Biochemist: The target is the ribosomal silencing factor RsfS from Clostridia: MESNQNLAEEIGRLIDSKKGDDIVILDLRGISSVADYFVIASGNSDRQVVAIADHVEDELAKHGIYSKYKDGMKTGRWVVIDYHDILVHIFHKEERDYYNLERLWNDAKKIVLTVDSKGSIHYN

The starting nanobody, numbered sequentially along its chain, is: QVQLVESGGGLVRTGGSLRLSCAASGSVNSDYLFKWYRQAPGLQREWIATIYDPRTTSYASSVEGRFTGSRENEETVYLYLNNLEPEDTAVYYCEVVDLRAPRSYWGQGTQVTVSS

The predicted pose of the binder on its target:
């Protein structure tokens, strides 16, 4: 299993632990030069979006994994966290529908995360 | 800062064709994507196309098959409008979206008028 895929899945678990919604991982390898993976999720409010983004960054930092940068925090409408080959997109639900990145990369392999009470990921 | 200039609009008869262009200034690169919208008088702005690269495009159903977008280089996209109908009359807007910063920029629009 790719180490970047494992990291993308861990990011998904961290987002879920802060009640992020509709968590999707797009595998863009061979499809786009932007990144190897997108991790896309929703928050229900700008403050929840900010809280999710801080949580992901804080938890990964405890394990020595640091983002290159994080931006969009002032508005909480669309936050991006850059983990080099992984871009984390945390949207307010309205902004996610507006930008609709999933429609654009519809040919990408999609992993829809459902995390059970033990933290295990269930693929769709 | 990114600035966008749309051009190529004009008056055309039903069934005609036009090529719109959107030129970005500034540091637009492969981390950006382009979107096309249109707005007819008294209506809400309608998304019509998203263009990232030749394999990565999407279209609204209202224009699919008639409109084709292409990205000439990192800073310039075209929208080819074919088989135009009076209902396509609108101001056409380009948006460029920075996937990392994250934010977008808009042009001032270009008028397309389709006469019967």

Structural biologist: Every structure and outcome here comes from comparing computed predictions, not from measurement.

Biochemist: The first step mutates the nanobody with p.Thr57Ser and p.Arg100Ser. Is it likely to gain or lose affinity?

Structural biologist: It is predicted to lose a great deal. Arg100 in CDR3 forms a salt bridge with the target's Asp82, lies against Tyr69 and Leu87, and hydrogen-bonds to the Val34 backbone. Thr57 in CDR2 only grazes target Leu104. Serine lacks arginine's reach and charge, which may be the problem, but the mutations come together and the variant cannot be placed reliably. The starting design remains the parent sequence.

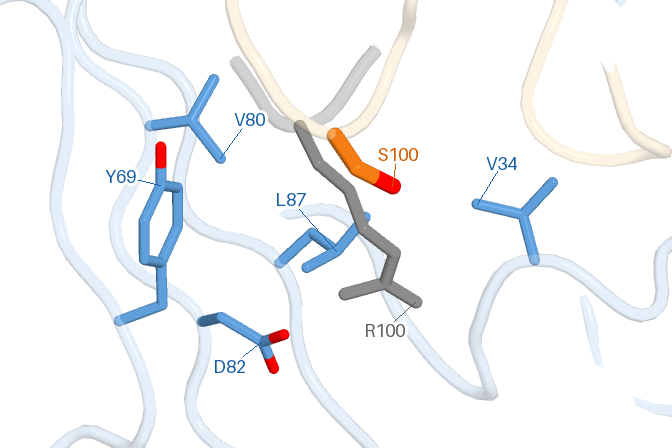
The p.Arg100Ser site, with the old side chain gray, the new one orange and target residues, including Tyr69, Asp82 and Leu87, blue. Throughout, dashed lines are the polar contacts of just the one model drawn; the description keeps to bonds found in a majority of the models.

Biochemist: Would a variant with p.Tyr52Gln and p.Arg55Leu outcompete the parent sequence?

Structural biologist: No, it is expected to lose, so neither is kept. In CDR2, Tyr52 rests against target Val34 and Trp105, whereas glutamine meets Leu104 and Trp105. Position 55 makes no consistent contact either way. CDR1 gains contacts, but the binder's Tyr59 loses its backbone hydrogen bond to target Arg103. Removing an aromatic ring from a hydrophobic patch may contribute.

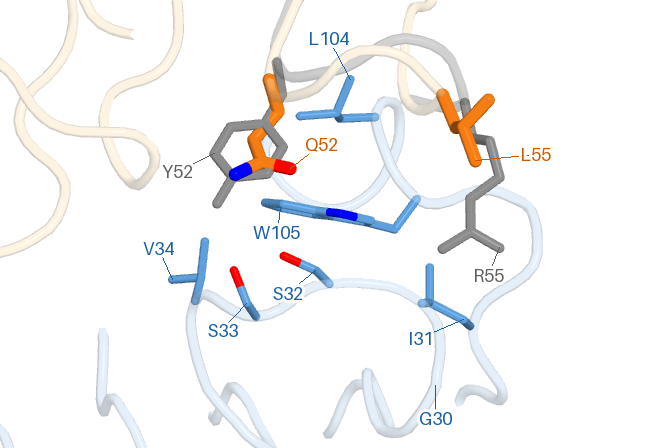
The p.Tyr52Gln and p.Arg55Leu sites with target Ile31, Val34, Leu104 and Trp105.

Biochemist: Should p.Pro102Leu with p.Ser104Lys be considered a downgrade?

Structural biologist: Yes, a large predicted downgrade, and both are dropped. Pro102 in CDR3 nestles against target Asp71, Trp78 and Val80, while Ser104 just brushes target Tyr99. Proline's compact ring may both fit this surface and shape the loop, but there is no trustworthy model of the variant's complex to show what changes.

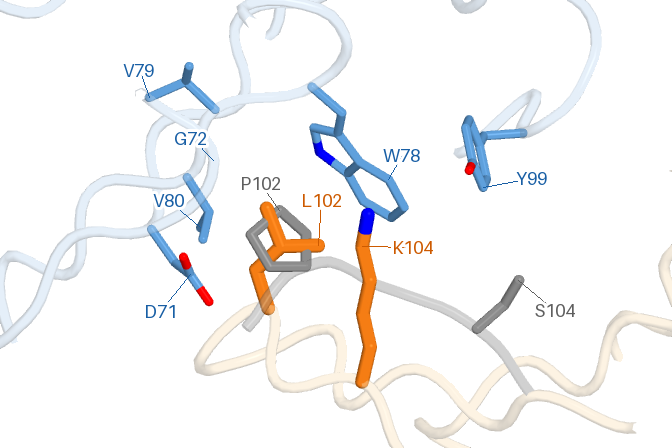
The p.Pro102Leu and p.Ser104Lys sites with target Asp71, Trp78, Val80 and Tyr99.

Biochemist: Is affinity likely to rise or fall with p.Thr56Gln and p.Arg100Asn?

Structural biologist: It is predicted to fall sharply, so the parent sequence stands. Thr56 in CDR2 contacts target Leu104 and Trp105, and the variant's binding position is too uncertain for comparison. Asparagine at 100, like serine, is short and neutral and cannot reproduce the salt bridge to target Asp82.

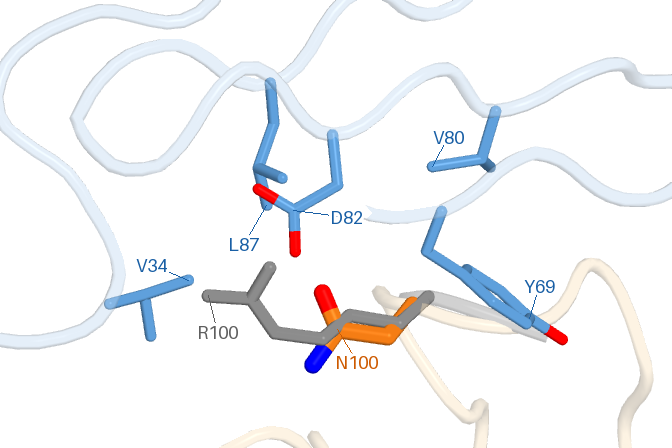
The p.Arg100Asn site with target Val34, Tyr69, Asp82 and Leu87.

Biochemist: Would p.Thr56Gln alone outcompete the parent sequence?

Structural biologist: Yes, the prediction is that it would, and it is carried forward. Glutamine keeps the contacts with target Leu104 and Trp105 and also reaches Ile31, so its extra length probably helps. This points to p.Arg100Asn as the damaging mutation in the previous step.

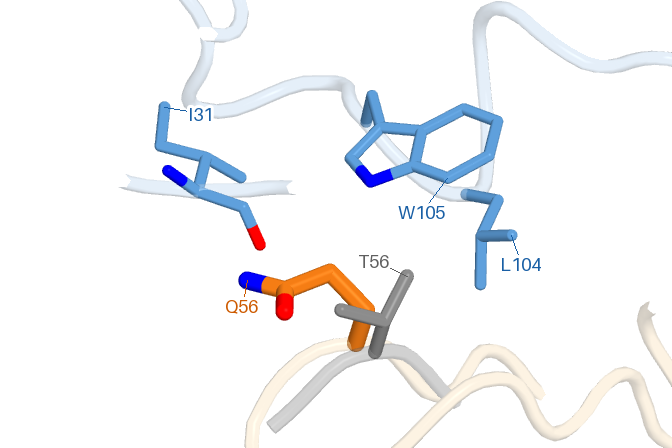
The p.Thr56Gln site with target Ile31, Leu104 and Trp105.

Biochemist: Is adding p.Lys35Arg and p.Ser104Pro a downgrade?

Structural biologist: No, a predicted upgrade, and both join the parent sequence. Lys35 in CDR1 hydrogen-bonds to the backbone of target Tyr98. Arginine, with its broad guanidinium group, bonds to the backbones of Tyr98 and Tyr99 and leans on Tyr99. Pro104, like serine, hardly meets that tyrosine.

Elsewhere, the binder's Glu95 gains a hydrogen bond to target Tyr99, Arg100 bonds to the target's His84 backbone, and Ala101 meets target Asp71, although CDR2 gives up contacts with target Ile31, Ser33 and Val34. Arginine offers the more visible explanation, but proline could help by stiffening CDR3.

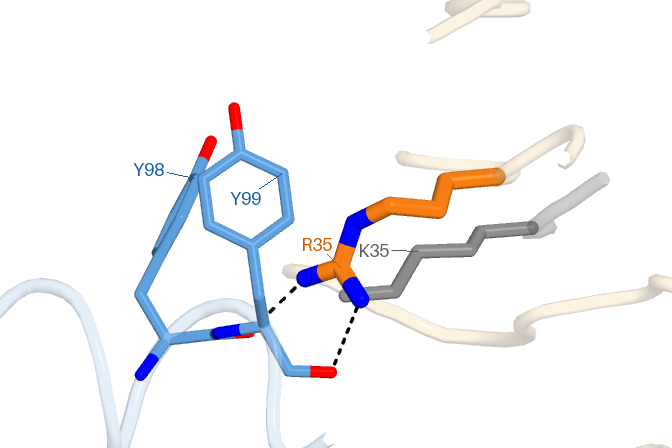
The p.Lys35Arg site with target Tyr98 and Tyr99.

Biochemist: Does p.Ala101Leu stand to gain or lose affinity?

Structural biologist: Likely neither; predicted affinity holds, and alanine stays. Either side chain sits against target Tyr69 and Asp71, so leucine's extra bulk finds no new partner. The binder's Arg100 loses its bond to the target's His84 backbone with little apparent cost.

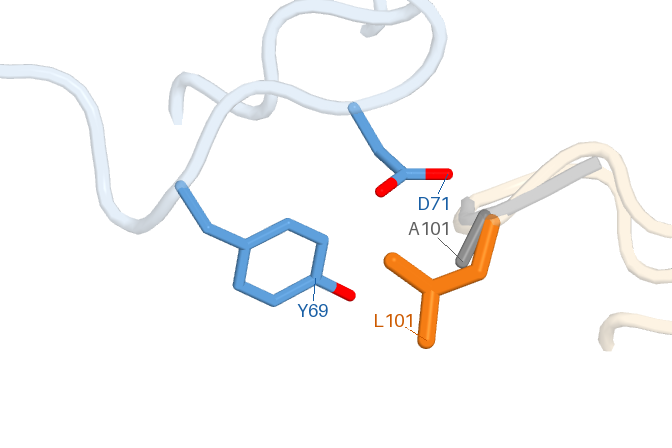
The p.Ala101Leu site with target Tyr69 and Asp71.

Biochemist: Would p.Gln56Tyr beat the parent sequence to the target?

Structural biologist: Plausibly not; they look evenly matched in the predictions, so glutamine remains. In the current parent sequence, Gln56 contacts target Leu104 and Trp105 and hydrogen-bonds to Asp107. Tyrosine gives up that bond but reaches target Ile31, and the binder's Tyr52 regains target Val34. Added hydrophobic contact may offset lost hydrogen bonding.

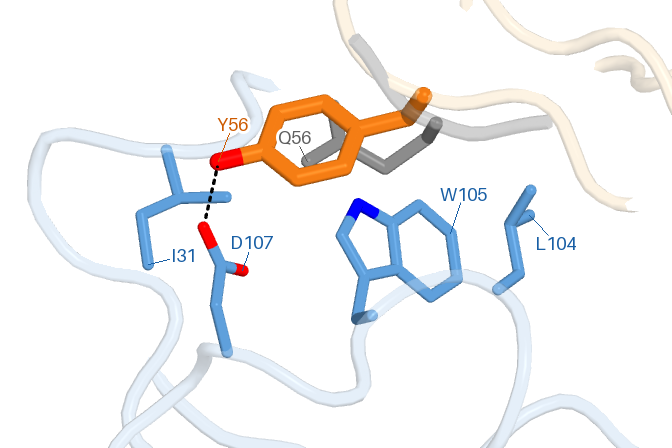
The p.Gln56Tyr site with target Ile31, Leu104, Trp105 and Asp107.

Biochemist: Should we count p.Arg35His with p.Ala101Ser as a downgrade?

Structural biologist: Yes, a predicted downgrade, and neither is retained. Histidine still touches target Tyr99 but loses the backbone hydrogen bonds to Tyr98 and Tyr99, probably because it is shorter. Ser101 gains a hydrogen bond to target Asp71, yet the binder's Arg103 loses its salt bridge to that same aspartate. Either mutation could be responsible.

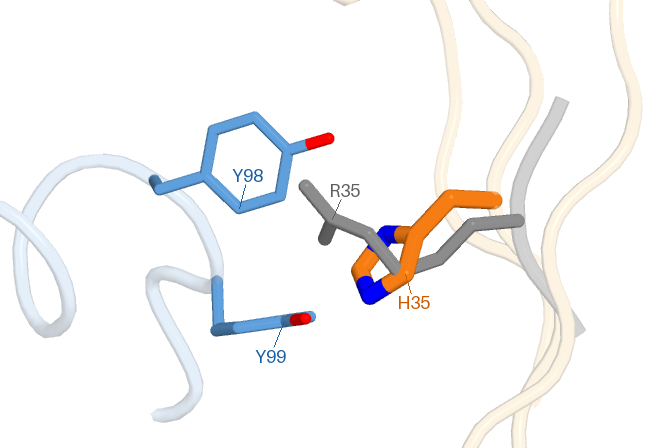
The p.Arg35His site with target Tyr98 and Tyr99.

Biochemist: Are p.Tyr32Ser and p.Thr57Gln together likely to raise or lower affinity?

Structural biologist: They are predicted to raise it, and both are carried forward. The contacts do not explain why. Position 32 in CDR1 has no lasting contact before or after, and position 57 only skims target Leu104. The binder even loses contacts from Leu99 to target Val34 and from Arg100 to target His84.

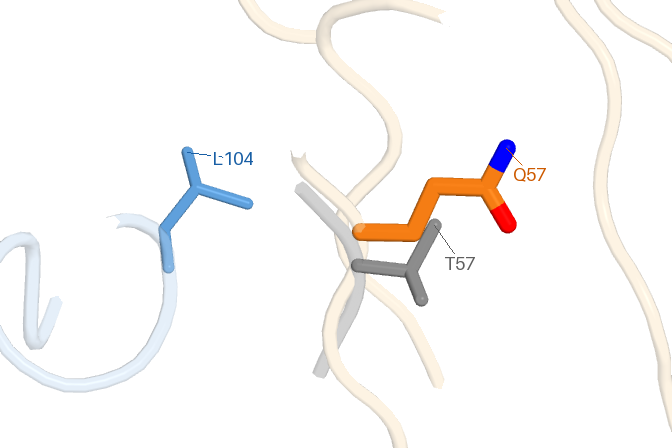
The p.Thr57Gln site with target Leu104.

Biochemist: Would p.Glu95Phe outcompete this new parent sequence?

Structural biologist: No, it is predicted to lose, and glutamate stays. Glu95 in CDR3 both lies against target Tyr99 and hydrogen-bonds to it. Phenylalanine preserves only the packing, which suggests that this tyrosine favors a polar partner here over more hydrophobic surface.

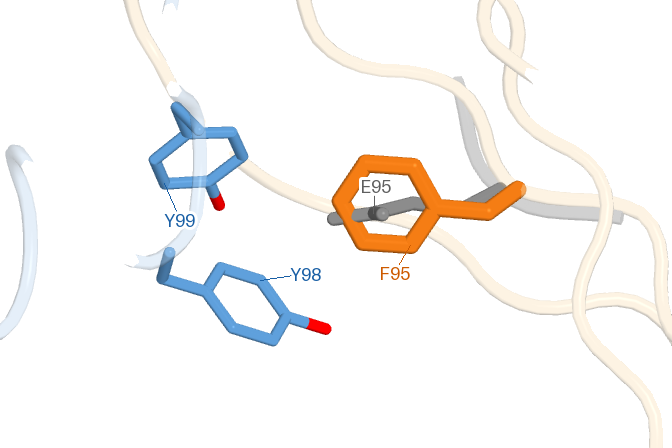
The p.Glu95Phe site with target Tyr98 and Tyr99.

Biochemist: Does p.Tyr59Gln with p.Leu99Met amount to a downgrade?

Structural biologist: Yes, by the predictions, so both are set aside. Position 59 bonds to target Arg103 through its backbone, and glutamine preserves that. Leu99 in CDR3 sits among target Trp78, Leu101 and Trp105; methionine keeps the tryptophans but trades Leu101 for Phe38. The binder's Gln56 also loses target Leu104. Branched leucine may fit this hydrophobic cluster better, though a cost from replacing Tyr59 cannot be excluded.

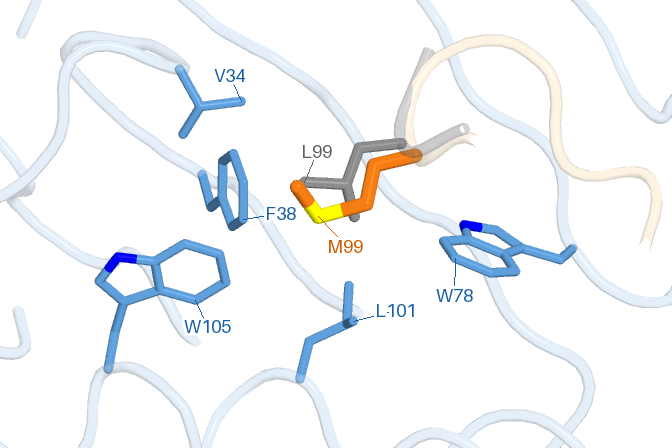
The p.Leu99Met site with target Phe38, Trp78, Leu101 and Trp105.

Biochemist: Is p.Tyr52Arg likely to gain or lose affinity?

Structural biologist: A large loss is predicted, so tyrosine is retained. Arginine still contacts target Trp105 and even adds a hydrogen bond to the Leu104 backbone, so the contacts alone do not account for it. My inference is that a flexible, charged side chain suits this hydrophobic patch much less than an aromatic ring.

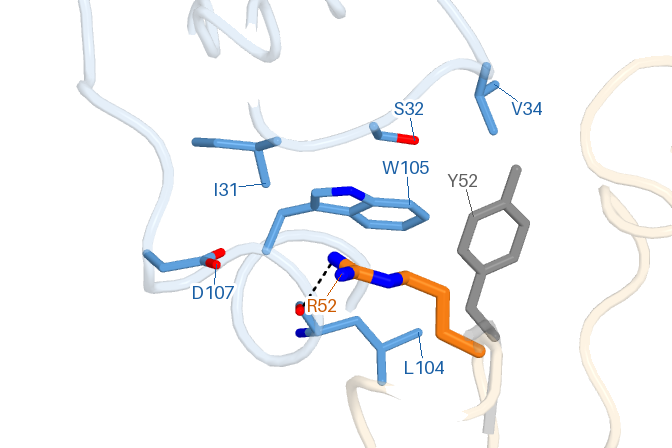
The p.Tyr52Arg site with target Val34, Leu104 and Trp105.

Biochemist: Would p.Tyr52Gln with p.Ser58Pro win against the parent sequence?

Structural biologist: No, it is expected to lose by a wide margin, and the pair is discarded. Where Tyr52 rests on target Trp105, glutamine only brushes it and Val34. Pro58 keeps serine's contact with target Arg103 and adds Leu104. The binder's Arg55 picks up target Trp105, but Gln56 comes away from both Leu104 and Trp105. Losing the aromatic ring probably hurts, and proline may also distort CDR2.

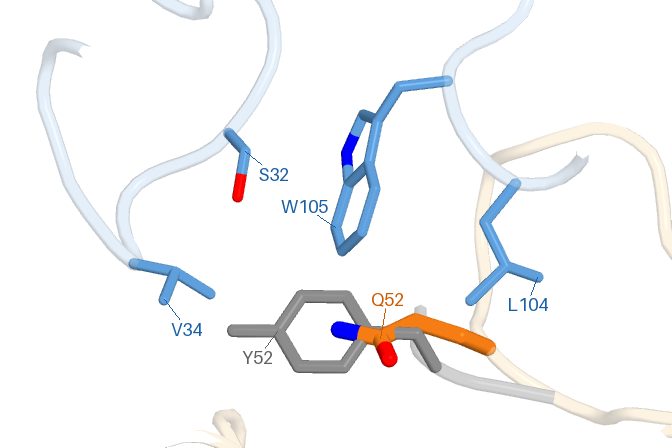
The p.Tyr52Gln site with target Ser32, Val34, Leu104 and Trp105.

Biochemist: Should p.Gln56Tyr with p.Pro102Phe be considered a downgrade?

Structural biologist: Yes, a severe one in the predictions, and neither is kept. Tyr56 maintains glutamine's contacts, this time including the hydrogen bond to target Asp107, and adds Ile31. Phe102 keeps target Trp78 but leaves Asp71 and Val80 for Tyr99. Since p.Gln56Tyr alone is about neutral in an earlier parent sequence, the bulky replacement for proline is the likelier cause.

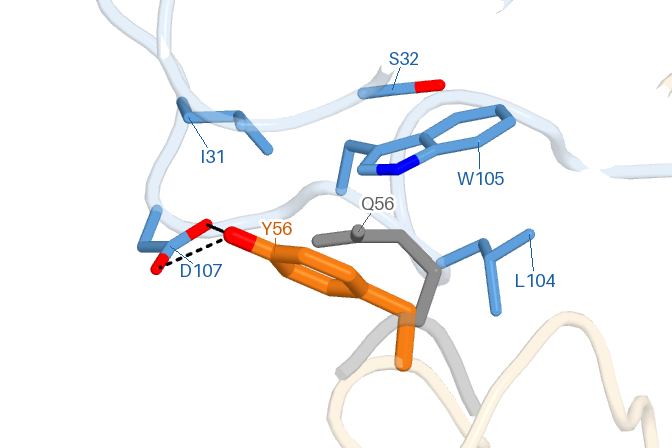
The p.Gln56Tyr site with target Ile31, Ser32, Leu104, Trp105 and Asp107.

Biochemist: Is affinity likely to rise or fall with p.Arg55Lys and p.Pro102Met?

Structural biologist: It is predicted to fall steeply, leaving the parent sequence unchanged. Arg55 by now hydrogen-bonds to the target's Gly30 backbone and touches Ile31, while lysine makes no stable contact despite its matching charge. Met102 retains target Trp78 and Val80 but loses Asp71. That again fits a preference for proline, although both mutations remove contacts.

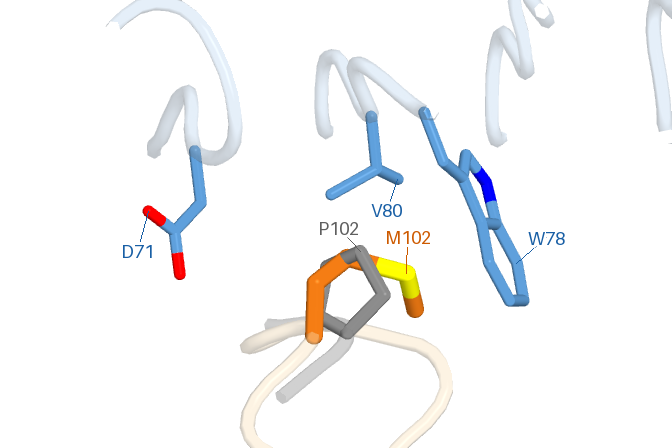
The p.Pro102Met site with target Asp71, Trp78 and Val80.

Biochemist: Would p.Leu33Ile with p.Val97Tyr outcompete the parent sequence?

Structural biologist: No, it is predicted to fall far behind, and both are dropped. In CDR1, Ile33 keeps leucine's contact with target Leu104 and adds Trp105. In CDR3, Tyr97 meets target Trp78 and Tyr99 as valine does, but the binder's Glu95 loses its hydrogen bond to Tyr99. The larger ring may crowd that spot, though this step does not isolate it.

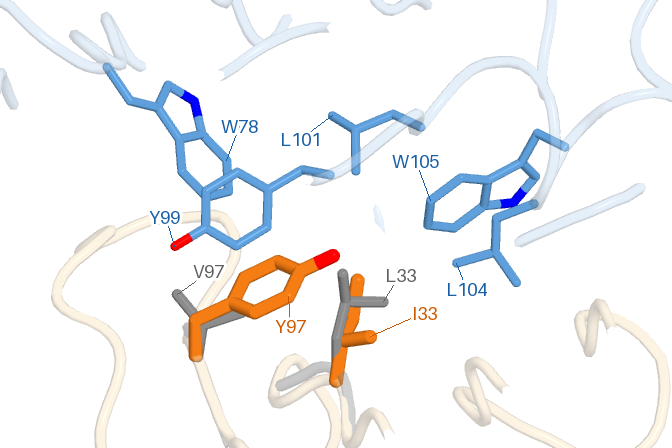
The p.Val97Tyr and p.Leu33Ile sites with target Trp78, Tyr99, Leu104 and Trp105.

Biochemist: Which design comes out best overall?

Structural biologist: The one carrying p.Tyr32Ser, p.Lys35Arg, p.Thr56Gln, p.Thr57Gln and p.Ser104Pro. It is predicted to be far better than the start, with a confidently modelled interface. Its sequence is: QVQLVESGGGLVRTGGSLRLSCAASGSVNSDSLFRWYRQAPGLQREWIATIYDPRQQSYASSVEGRFTGSRENEETVYLYLNNLEPEDTAVYYCEVVDLRAPRPYWGQGTQVTVSS

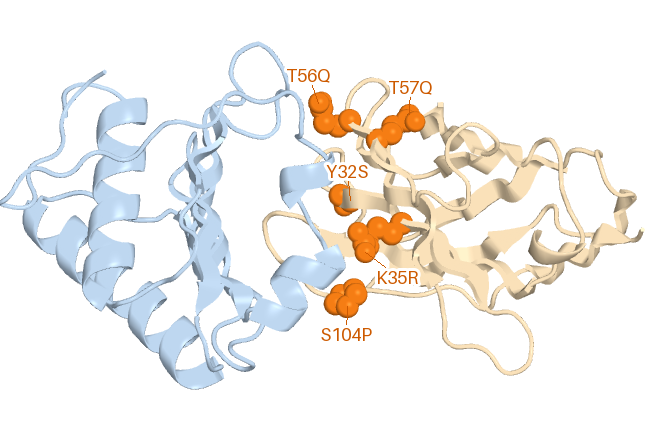
The whole final complex, with the target pale blue, the binder pale orange and side chains that differ from the start as orange spheres.

Biochemist: What does this target want from a binder?

Structural biologist: In CDR3, the predictions favor a long, positive Arg100 reaching target Asp82, with compact nonpolar Val97, Leu99 and Pro102 around target Trp78. At the target's Tyr98 and Tyr99, they favor hydrogen-bonding partners: Arg35 for the backbone, alongside Glu95 and the untested framework residue Tyr37. At the target's Leu104 and Trp105 patch, they favor aromatic Tyr52 and something longer than threonine at binder position 56, where glutamine and tyrosine do about equally well.

They argue against shortening the binder's Arg100, replacing Tyr52 with arginine or glutamine, or swapping Glu95 for phenylalanine. Bulkier residues at 97 and 102 and histidine at 35 also look unfavorable, though that evidence comes only from paired mutations. Extra contacts alone do not reliably improve the prediction; the shape and chemistry of the side chain making them appear to matter more.